The target was an Hpt domain-containing protein from a Bacteroidales bacterium.

Target sequence: MNRKFKYVKLSYLKELSEESNDFIAEMINIFIRQVPVYITNMNKYLKDRNYEALNREAHTAKSSAMVFNMEETAEILKEIELTANDNNRNSISALISKAGNELNLACRELTDYLSEITNS

Starting binder: MSRRERREYIVDLIIFYAIILAWLIRALIRALASGDDEDSRRKVAKLRKQIERVAPDVERYARELREAEE

Folding the sequences together gives this model.
Amino acid sequence: MNRKFKYVKLSYLKELSEESNDFIAEMINIFIRQVPVYITNMNKYLKDRNYEALNREAHTAKSSAMVFNMEETAEILKEIELTANDNNRNSISALISKAGNELNLACRELTDYLSEITNS
Amino acid sequence: MSRRERREYIVDLIIFYAIILAWLIRALIRALASGDDEDSRRKVAKLRKQIERVAPDVERYARELREAEE
């Protein structure tokens, strides 16, 4: 049962993969492993004032979110990537939290989807 | 994050985007083979743009993996 996704659209990945379930599952599993790392690293780099590393991590998270058509989340990550500095740390912290919550909810949607395609 | 965990993270990223890149290149080859009409040219242009966005990331991750090896 392919339920409504709130944060994720699989249309790009399905089109690209010619709807191969094994391919889609592999990409989803990698994403689910990586999301906690994106969130942990972005928070750490912000705390450490390491904006070069923060920008690279936000860019990576954004690129991965775009594969799953998470357009609103990708815009948040783009803002972090392009604007983070010493003058807006509280703002950037809030953006990391917002993107992180959306990424975590996407992982739940994708976990449910994996369960469906593994059992059918 | 441990050195092994960092290597595993980078390897996962390389795999993820290498797979995406391989499928984009496959789609590009098909679009080039479909002829020279306006639809085919538009597909080619879009795919080239997507490849141009993804390929530098794979190169960067590969560089980061070398650096993680010391």

Every structure and binding outcome here came from prediction, and none was measured.

The first candidate changed binder Ile20 to Arg and Asp57 to Gln. Ile20 had rested against target Leu16, Met27 and Val67, while Asp57 hydrogen-bonded to target His59 and Ser63. Once these mutations were introduced, the predicted interaction weakened sharply, and no reliable complex emerged. Burying a charge among hydrophobic side chains was the likely problem, although Gln57 could have contributed.

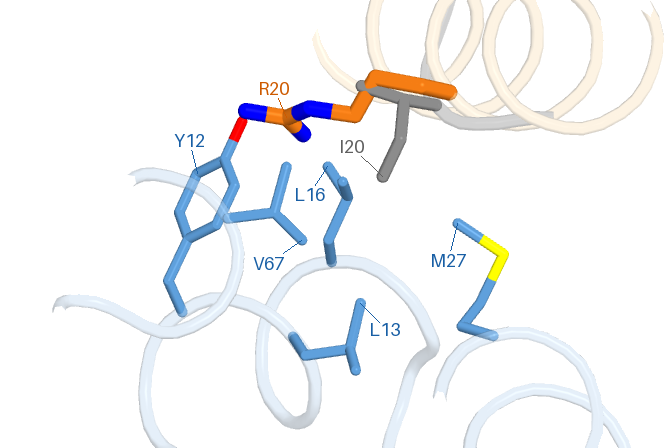
Ile20 to Arg, laid onto the earlier pose near target Leu16, Met27 and Val67, with the old side chain gray, the new one orange and target residues blue. Here and below, any dashes link polar atoms that lie close in one sampled model; a bond that most other predictions lack is treated as absent in the text.

Next came Asp12 to Tyr with Asp57 to Asn. Binder Asp12 had touched target Ile30, formed a salt bridge with Arg33 and hydrogen-bonded to Gln34. After these mutations, the predicted affinity was about the same, so the starting binder remained the working design. Tyr12 lay against Ile30 and Arg33, and Asn57 only grazed its partners. Binder Glu8 took over the salt bridge to Arg33, which may have offset the losses.

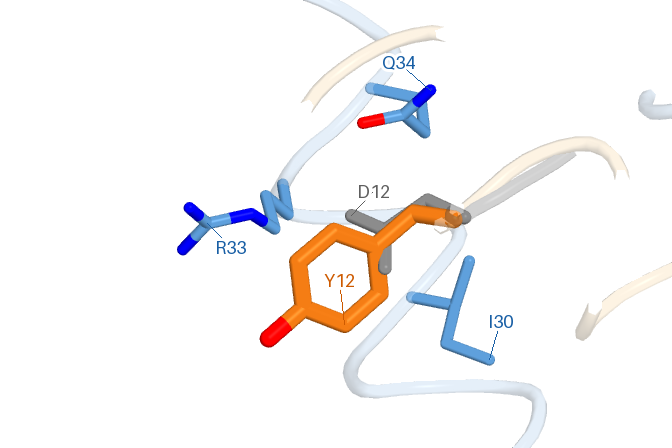
Asp12 to Tyr beside target Ile30, Arg33 and Gln34.

The third candidate combined Leu13 to Ile, Tyr17 to Pro, Leu24 to Phe and Asp57 to Ser. On the target, Leu13 had contacted Gln34, Tyr38 and Thr60, Tyr17 had hydrogen-bonded to Thr60 and Ser64, and Leu24 had touched Leu16. By the model's reckoning, this was a far weaker binder, with no dependable placement. Proline in the middle of the first helix was an obvious suspect, since it breaks backbone hydrogen bonding, but it was not tested alone.

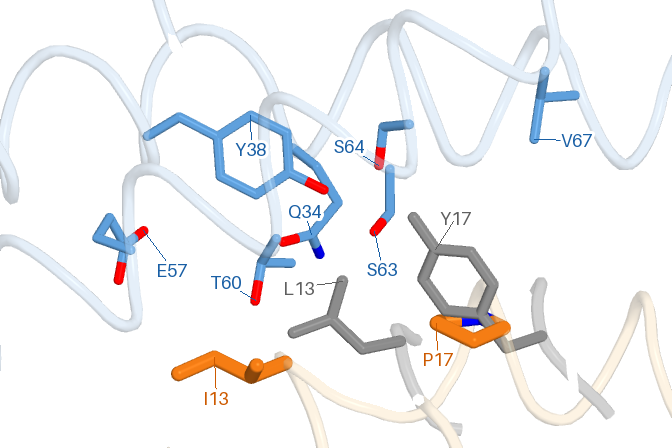
Tyr17 to Pro and Leu13 to Ile, with target residues including Gln34, Tyr38, Thr60 and Ser64.

Tyr17 to Thr was then paired with Ile19 to Leu. Besides its hydrogen bonds, binder Tyr17 had leaned on target Ser63, and Ile19 had met target Phe23 and Met27. With both mutations made, the binder was predicted to bind better, and it became the working design. Thr17 made no lasting contact, so the tyrosine's bonds were evidently dispensable. Leu19 lay against Glu26 and Met27. Leucine's shape and greater preference for helices may have helped, though the two effects could not be separated.

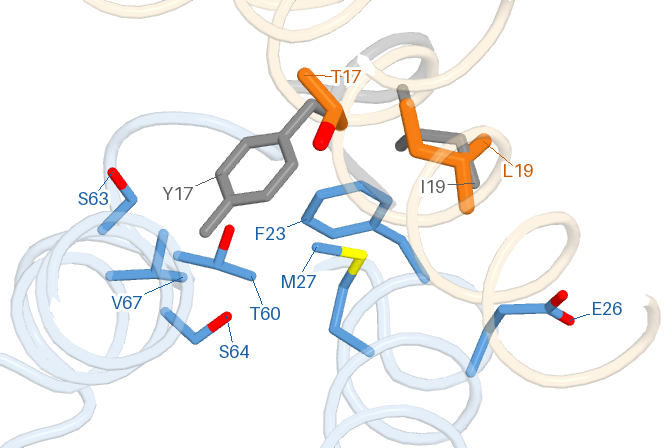
Ile19 to Leu and Tyr17 to Thr, with target residues including Phe23, Glu26, Met27, Thr60 and Ser64.

The following candidate changed Leu24 to Phe and Glu64 to His. Binder Leu24 touched target Leu16, while Glu64 now only brushed target Arg56. Once these went in, the modelled interaction weakened drastically, and the binder could not be placed with confidence. Both candidates carrying Phe24 had ended this way, hinting that the ring was too bulky for the site.

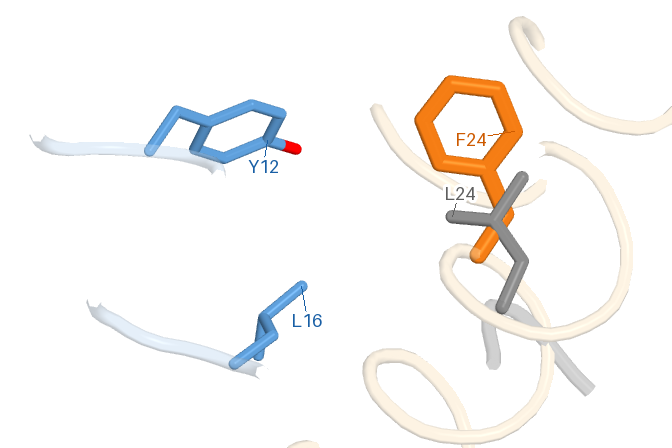
Leu24 to Phe near target Tyr12 and Leu16.

Arg26 to Lys and Arg30 to Glu altered binder residues that each formed a salt bridge with target Glu18, in a loop. After this pair, the computed affinity was lower. Lys26 kept its bridge, but Glu30 put a negative charge beside Glu18, and binder Gln50 lost a hydrogen bond to target Tyr12. Trading attraction for repulsion was the simplest explanation.

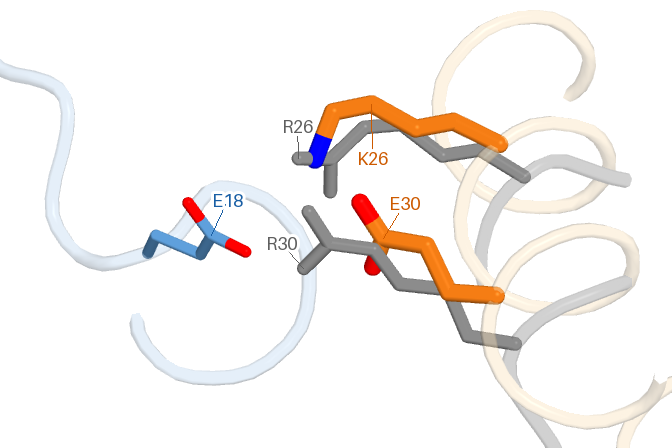
Arg26 to Lys and Arg30 to Glu beside target Glu18.

Leu13 to Phe came with Leu19 to His. Binder Leu13 sat against target Gln34 and Thr60, and Leu19 against target Glu26 and Met27. The model rated this variant far below the working design and found no convincing arrangement. Either ring might have fitted poorly in space occupied by a leucine, and histidine also brought polar atoms toward Met27.

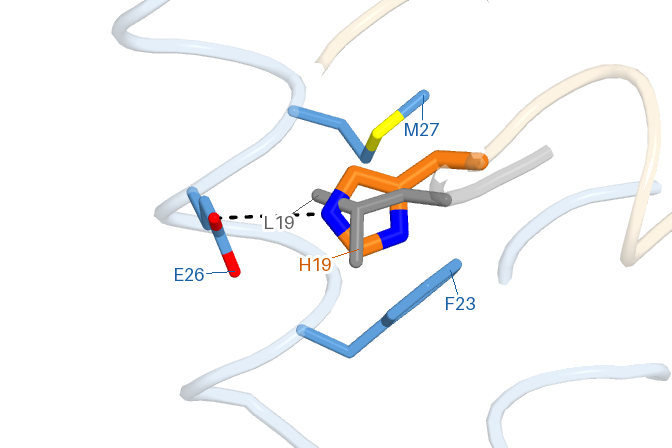
Leu19 to His near target Phe23, Glu26 and Met27.

The eighth candidate carried Met1 to Val, Leu19 to Val, Arg53 to Glu and Glu64 to Arg. Binder Met1 had skimmed target Val37 and Asn41, Arg53 had no regular partner, and Leu19 and Glu64 sat as before. With these mutations, the binder was expected to bind much worse. Val19 touched target Phe23 and Met27, as the original isoleucine had, while Arg64 faced the like-charged target Arg56. Binder Ile15 and Gln50 also lost their contacts. Repulsion and a shorter, beta-branched residue at 19 were both plausible costs.

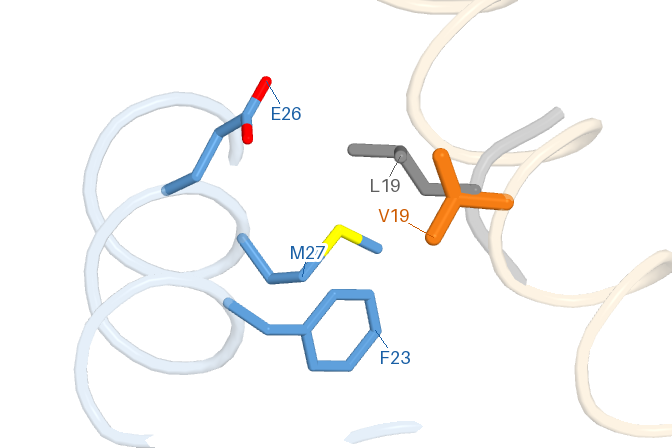
Leu19 to Val near target Phe23, Glu26 and Met27.

Met1 to Leu was tried with Phe16 to Thr. Unlike the peripheral Met1, binder Phe16 nestled among target Met27, Ile30, Ser64, Val67 and Phe68. Once these mutations were introduced, the predicted interaction became far weaker, with no trustworthy complex. Threonine was probably too small and polar to fill that largely hydrophobic pocket.

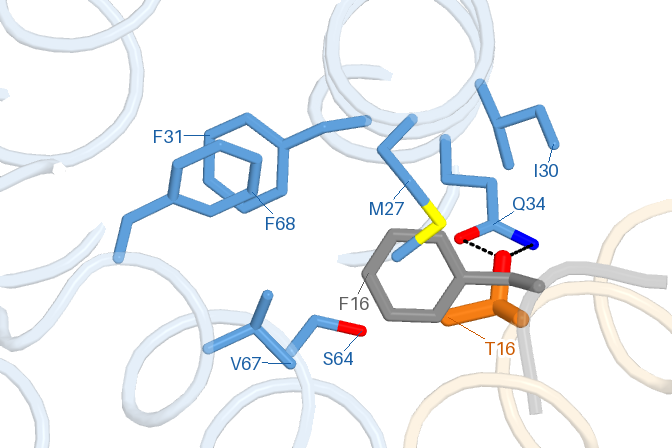
Phe16 to Thr among target residues including Met27, Ile30, Val67 and Phe68.

Another candidate combined Tyr9 to His, Phe16 to Asp, Arg30 to Leu and Glu64 to Leu. Binder Tyr9 had covered target Gln34, Val37 and Tyr38 and hydrogen-bonded to Glu57. The others had supplied the pocket ring, a bridge to target Glu18 and a light touch on target Arg56. Afterward, the predicted affinity was much lower, and the binding position was uncertain. A carboxylate in the hydrophobic pocket seemed the most damaging change, though none was isolated.

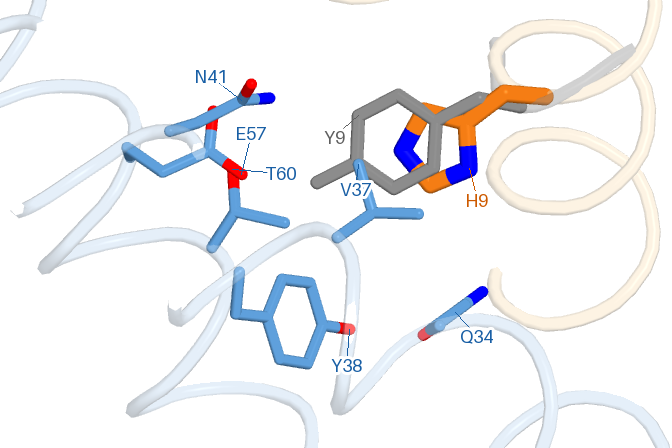
Tyr9 to His, laid onto the earlier pose near target Gln34, Val37, Tyr38 and Glu57.

Phe16 to Val was next, together with Asp57 to Thr. Binder Phe16 occupied its pocket, whereas Asp57 by then hardly reached target His59 and Ser63. By the model's reckoning, this variant was far weaker and had no well-defined position on the target. Since valine is hydrophobic, the result suggested that the pocket needed bulk as well as nonpolar character.

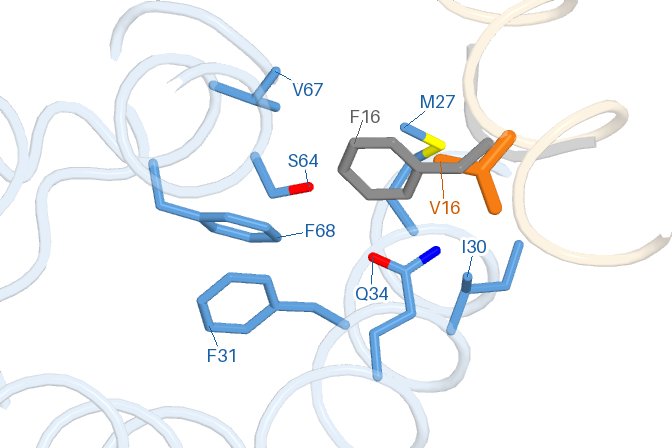
Phe16 to Val, laid onto the earlier pose among target Met27, Ile30, Val67 and Phe68.

The twelfth candidate made Tyr9 to Phe, Trp23 to Leu, Tyr61 to Gly and Glu64 to Lys. Binder Tyr9 and Glu64 sat as before, Trp23 lay over target Leu16, Ser17 and Phe23, and Tyr61 hydrogen-bonded to target Thr60. With these changes, the binder was predicted to bind worse. Phe9 and Leu23 kept the nonpolar contacts, but the bonds to Glu57 and Thr60 vanished, and Lys64 approached target Arg56. That repulsion, or glycine loosening the second helix, could have explained the drop.

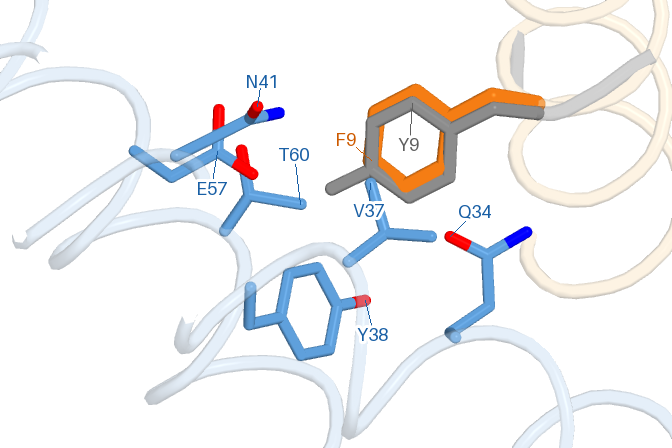
Tyr9 to Phe near target Gln34, Val37, Tyr38 and Glu57.

Trp23 to Lys was then combined with Gln50 to Asp. Binder Trp23 covered target Leu16, Ser17 and Phe23, and Gln50 touched and hydrogen-bonded to target Tyr12. Once both were introduced, the predicted interaction strengthened, and this became the working design. Lys23 retained the tryptophan's partners, Asp50 kept the hydrogen bond, and binder Arg53 gained contact with target Met66. Lysine's hydrocarbon stem could presumably cover the patch while its charge suited nearby target Glu18, although Asp50 may have shared the credit.

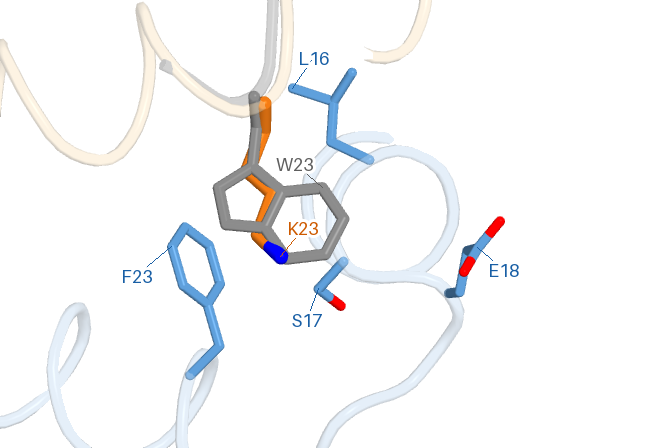
Trp23 to Lys beside target Leu16, Ser17, Glu18 and Phe23.

Leu13 to Met came with Ile20 to Ala. Binder Leu13 contacted target Gln34 and Thr60, and Ile20 contacted target Met27 and Val67. After these mutations, the computed affinity was far lower. Met13 kept the leucine's partners and added Tyr38, but Ala20 scarcely reached Met27 and lost Val67. Binder Glu64 also lost a salt bridge to target Arg56. A cavity left at position 20 seemed the likeliest cause.

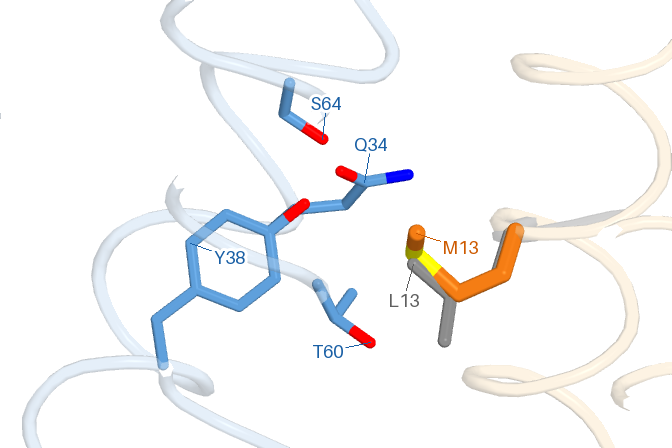
Leu13 to Met near target Gln34, Tyr38, Thr60 and Ser64.

The next candidate changed Tyr9 to Ser and Lys23 to His. Binder Tyr9 spanned target Gln34, Val37, Tyr38 and Glu57, while Lys23 lay along target Leu16, Ser17 and Phe23. The model judged it a weaker binder than the working design. Ser9 exchanged the ring's broad contact for hydrogen bonds to Gln34, and His23 no longer reached Ser17. Either the lost surface or the lost positive charge could have mattered.

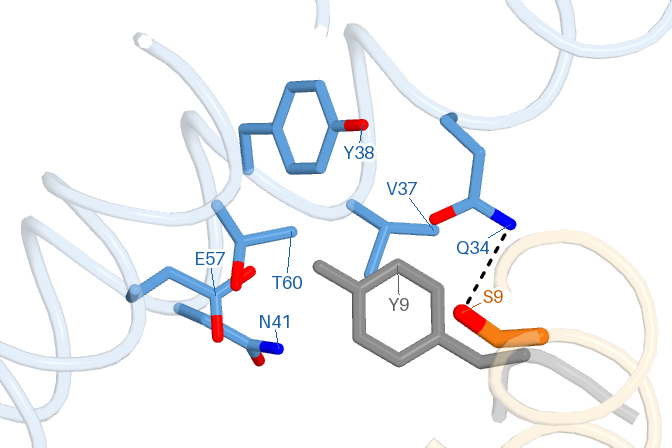
Tyr9 to Ser near target Gln34, Val37, Tyr38 and Glu57.

Tyr9 to Ser appeared again, now with Ile15 to Arg, Ile20 to Leu and Ala62 to Lys. Binder Ile15 had touched target Ile30, Ile20 had met target Met27 and Val67, and Ala62 had no steady partner. With this set, the binder was expected to bind better, and it became the working design.

Ser9 again bonded to Gln34. Arg15 kept the Ile30 contact and added a salt bridge to target Glu26, Leu20 lightly touched a wider hydrophobic patch, and Lys62 stayed clear. Binder Lys23 gained a bridge to target Glu18 and a hydrogen bond to the Ser17 backbone. Better charge pairing probably drove the gain. Ser9 was evidently tolerable here, which cast some suspicion on His23 in the previous candidate.

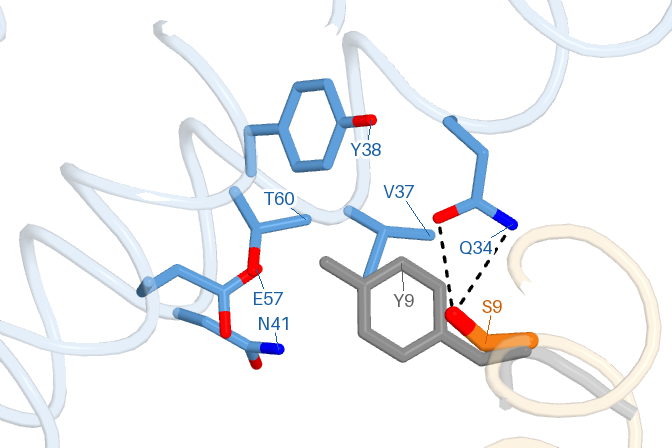
Tyr9 to Ser, with target residues including Gln34, Tyr38 and Glu57.

Leu24 to Gln was paired with Val54 to Thr. Binder Leu24 rested on target Leu16, and Val54 made no consistent contact. Once these were introduced, the predicted interaction was essentially unaltered, and the working design stayed. Gln24 kept the Leu16 contact and hydrogen-bonded to target Tyr12, while small gains and losses elsewhere seemed to cancel. The site apparently accepted a flexible polar residue more readily than a ring.

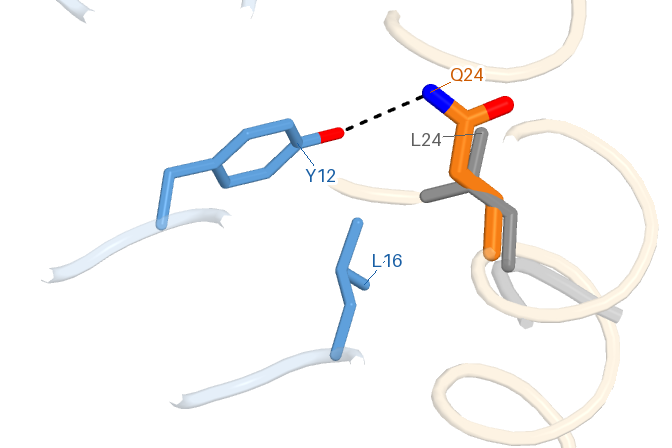
Leu24 to Gln beside target Tyr12 and Leu16.

Asp39 to Lys and Glu67 to Lys reversed charges on the binder's second helix, where neither residue engaged the target. After these mutations, the predicted affinity was about the same, and they were not kept. Neither lysine found a partner, suggesting that positive charge helped only where it could meet an acidic residue.

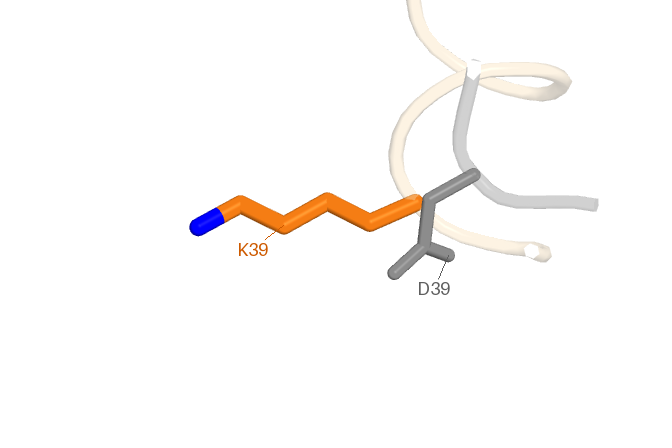
Asp39 to Lys, with no target residue close enough to be drawn.

The best design overall was the sixteenth candidate, predicted to bind far better than the starting binder and with a confidently modelled interface. It carried Tyr9 to Ser, Ile15 to Arg, Tyr17 to Thr, Ile19 to Leu, Ile20 to Leu, Trp23 to Lys, Gln50 to Asp and Ala62 to Lys.

Final binder: MSRRERRESIVDLIRFTALLLAKLIRALIRALASGDDEDSRRKVAKLRKDIERVAPDVERYKRELREAEE

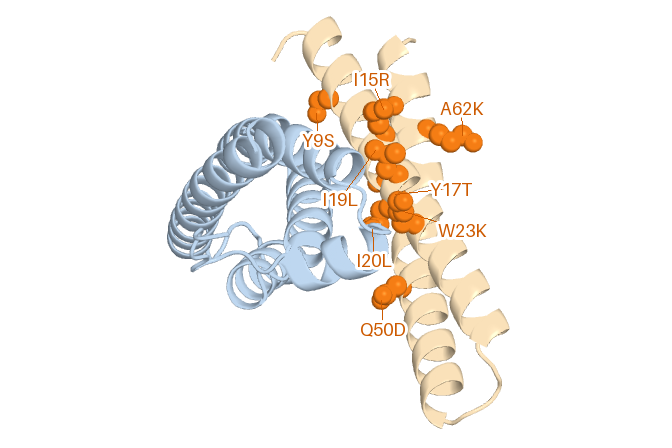
The final complex, with the target pale blue, the binder pale orange and side chains that differ from the start as orange spheres.

Taken together, the predictions favored a hydrophobic core on the binder's first helix: Phe16 in the pocket lined by target Met27, Ile30, Val67 and Phe68, flanked by leucines at 13 and 19 and leucine or isoleucine at 20. Around it, they favored long, positively charged side chains, at 15 for target Glu26 and at 23, 26 and 30 for target Glu18. Binder Ser9 and Asp12 supplied polar contacts around target Arg33 and Gln34, and Asp50 bonded to target Tyr12, but those positions allowed alternatives, and large aromatics were unnecessary at 9, 17 and 23.

Because mutations always came in groups, the warnings were inferences too. The predictions disfavored shrinking or charging positions 16 and 20, rings at 13, 19 and 24, proline or glycine within the helices, an acid facing target Glu18, and a positive charge at 64 facing target Arg56.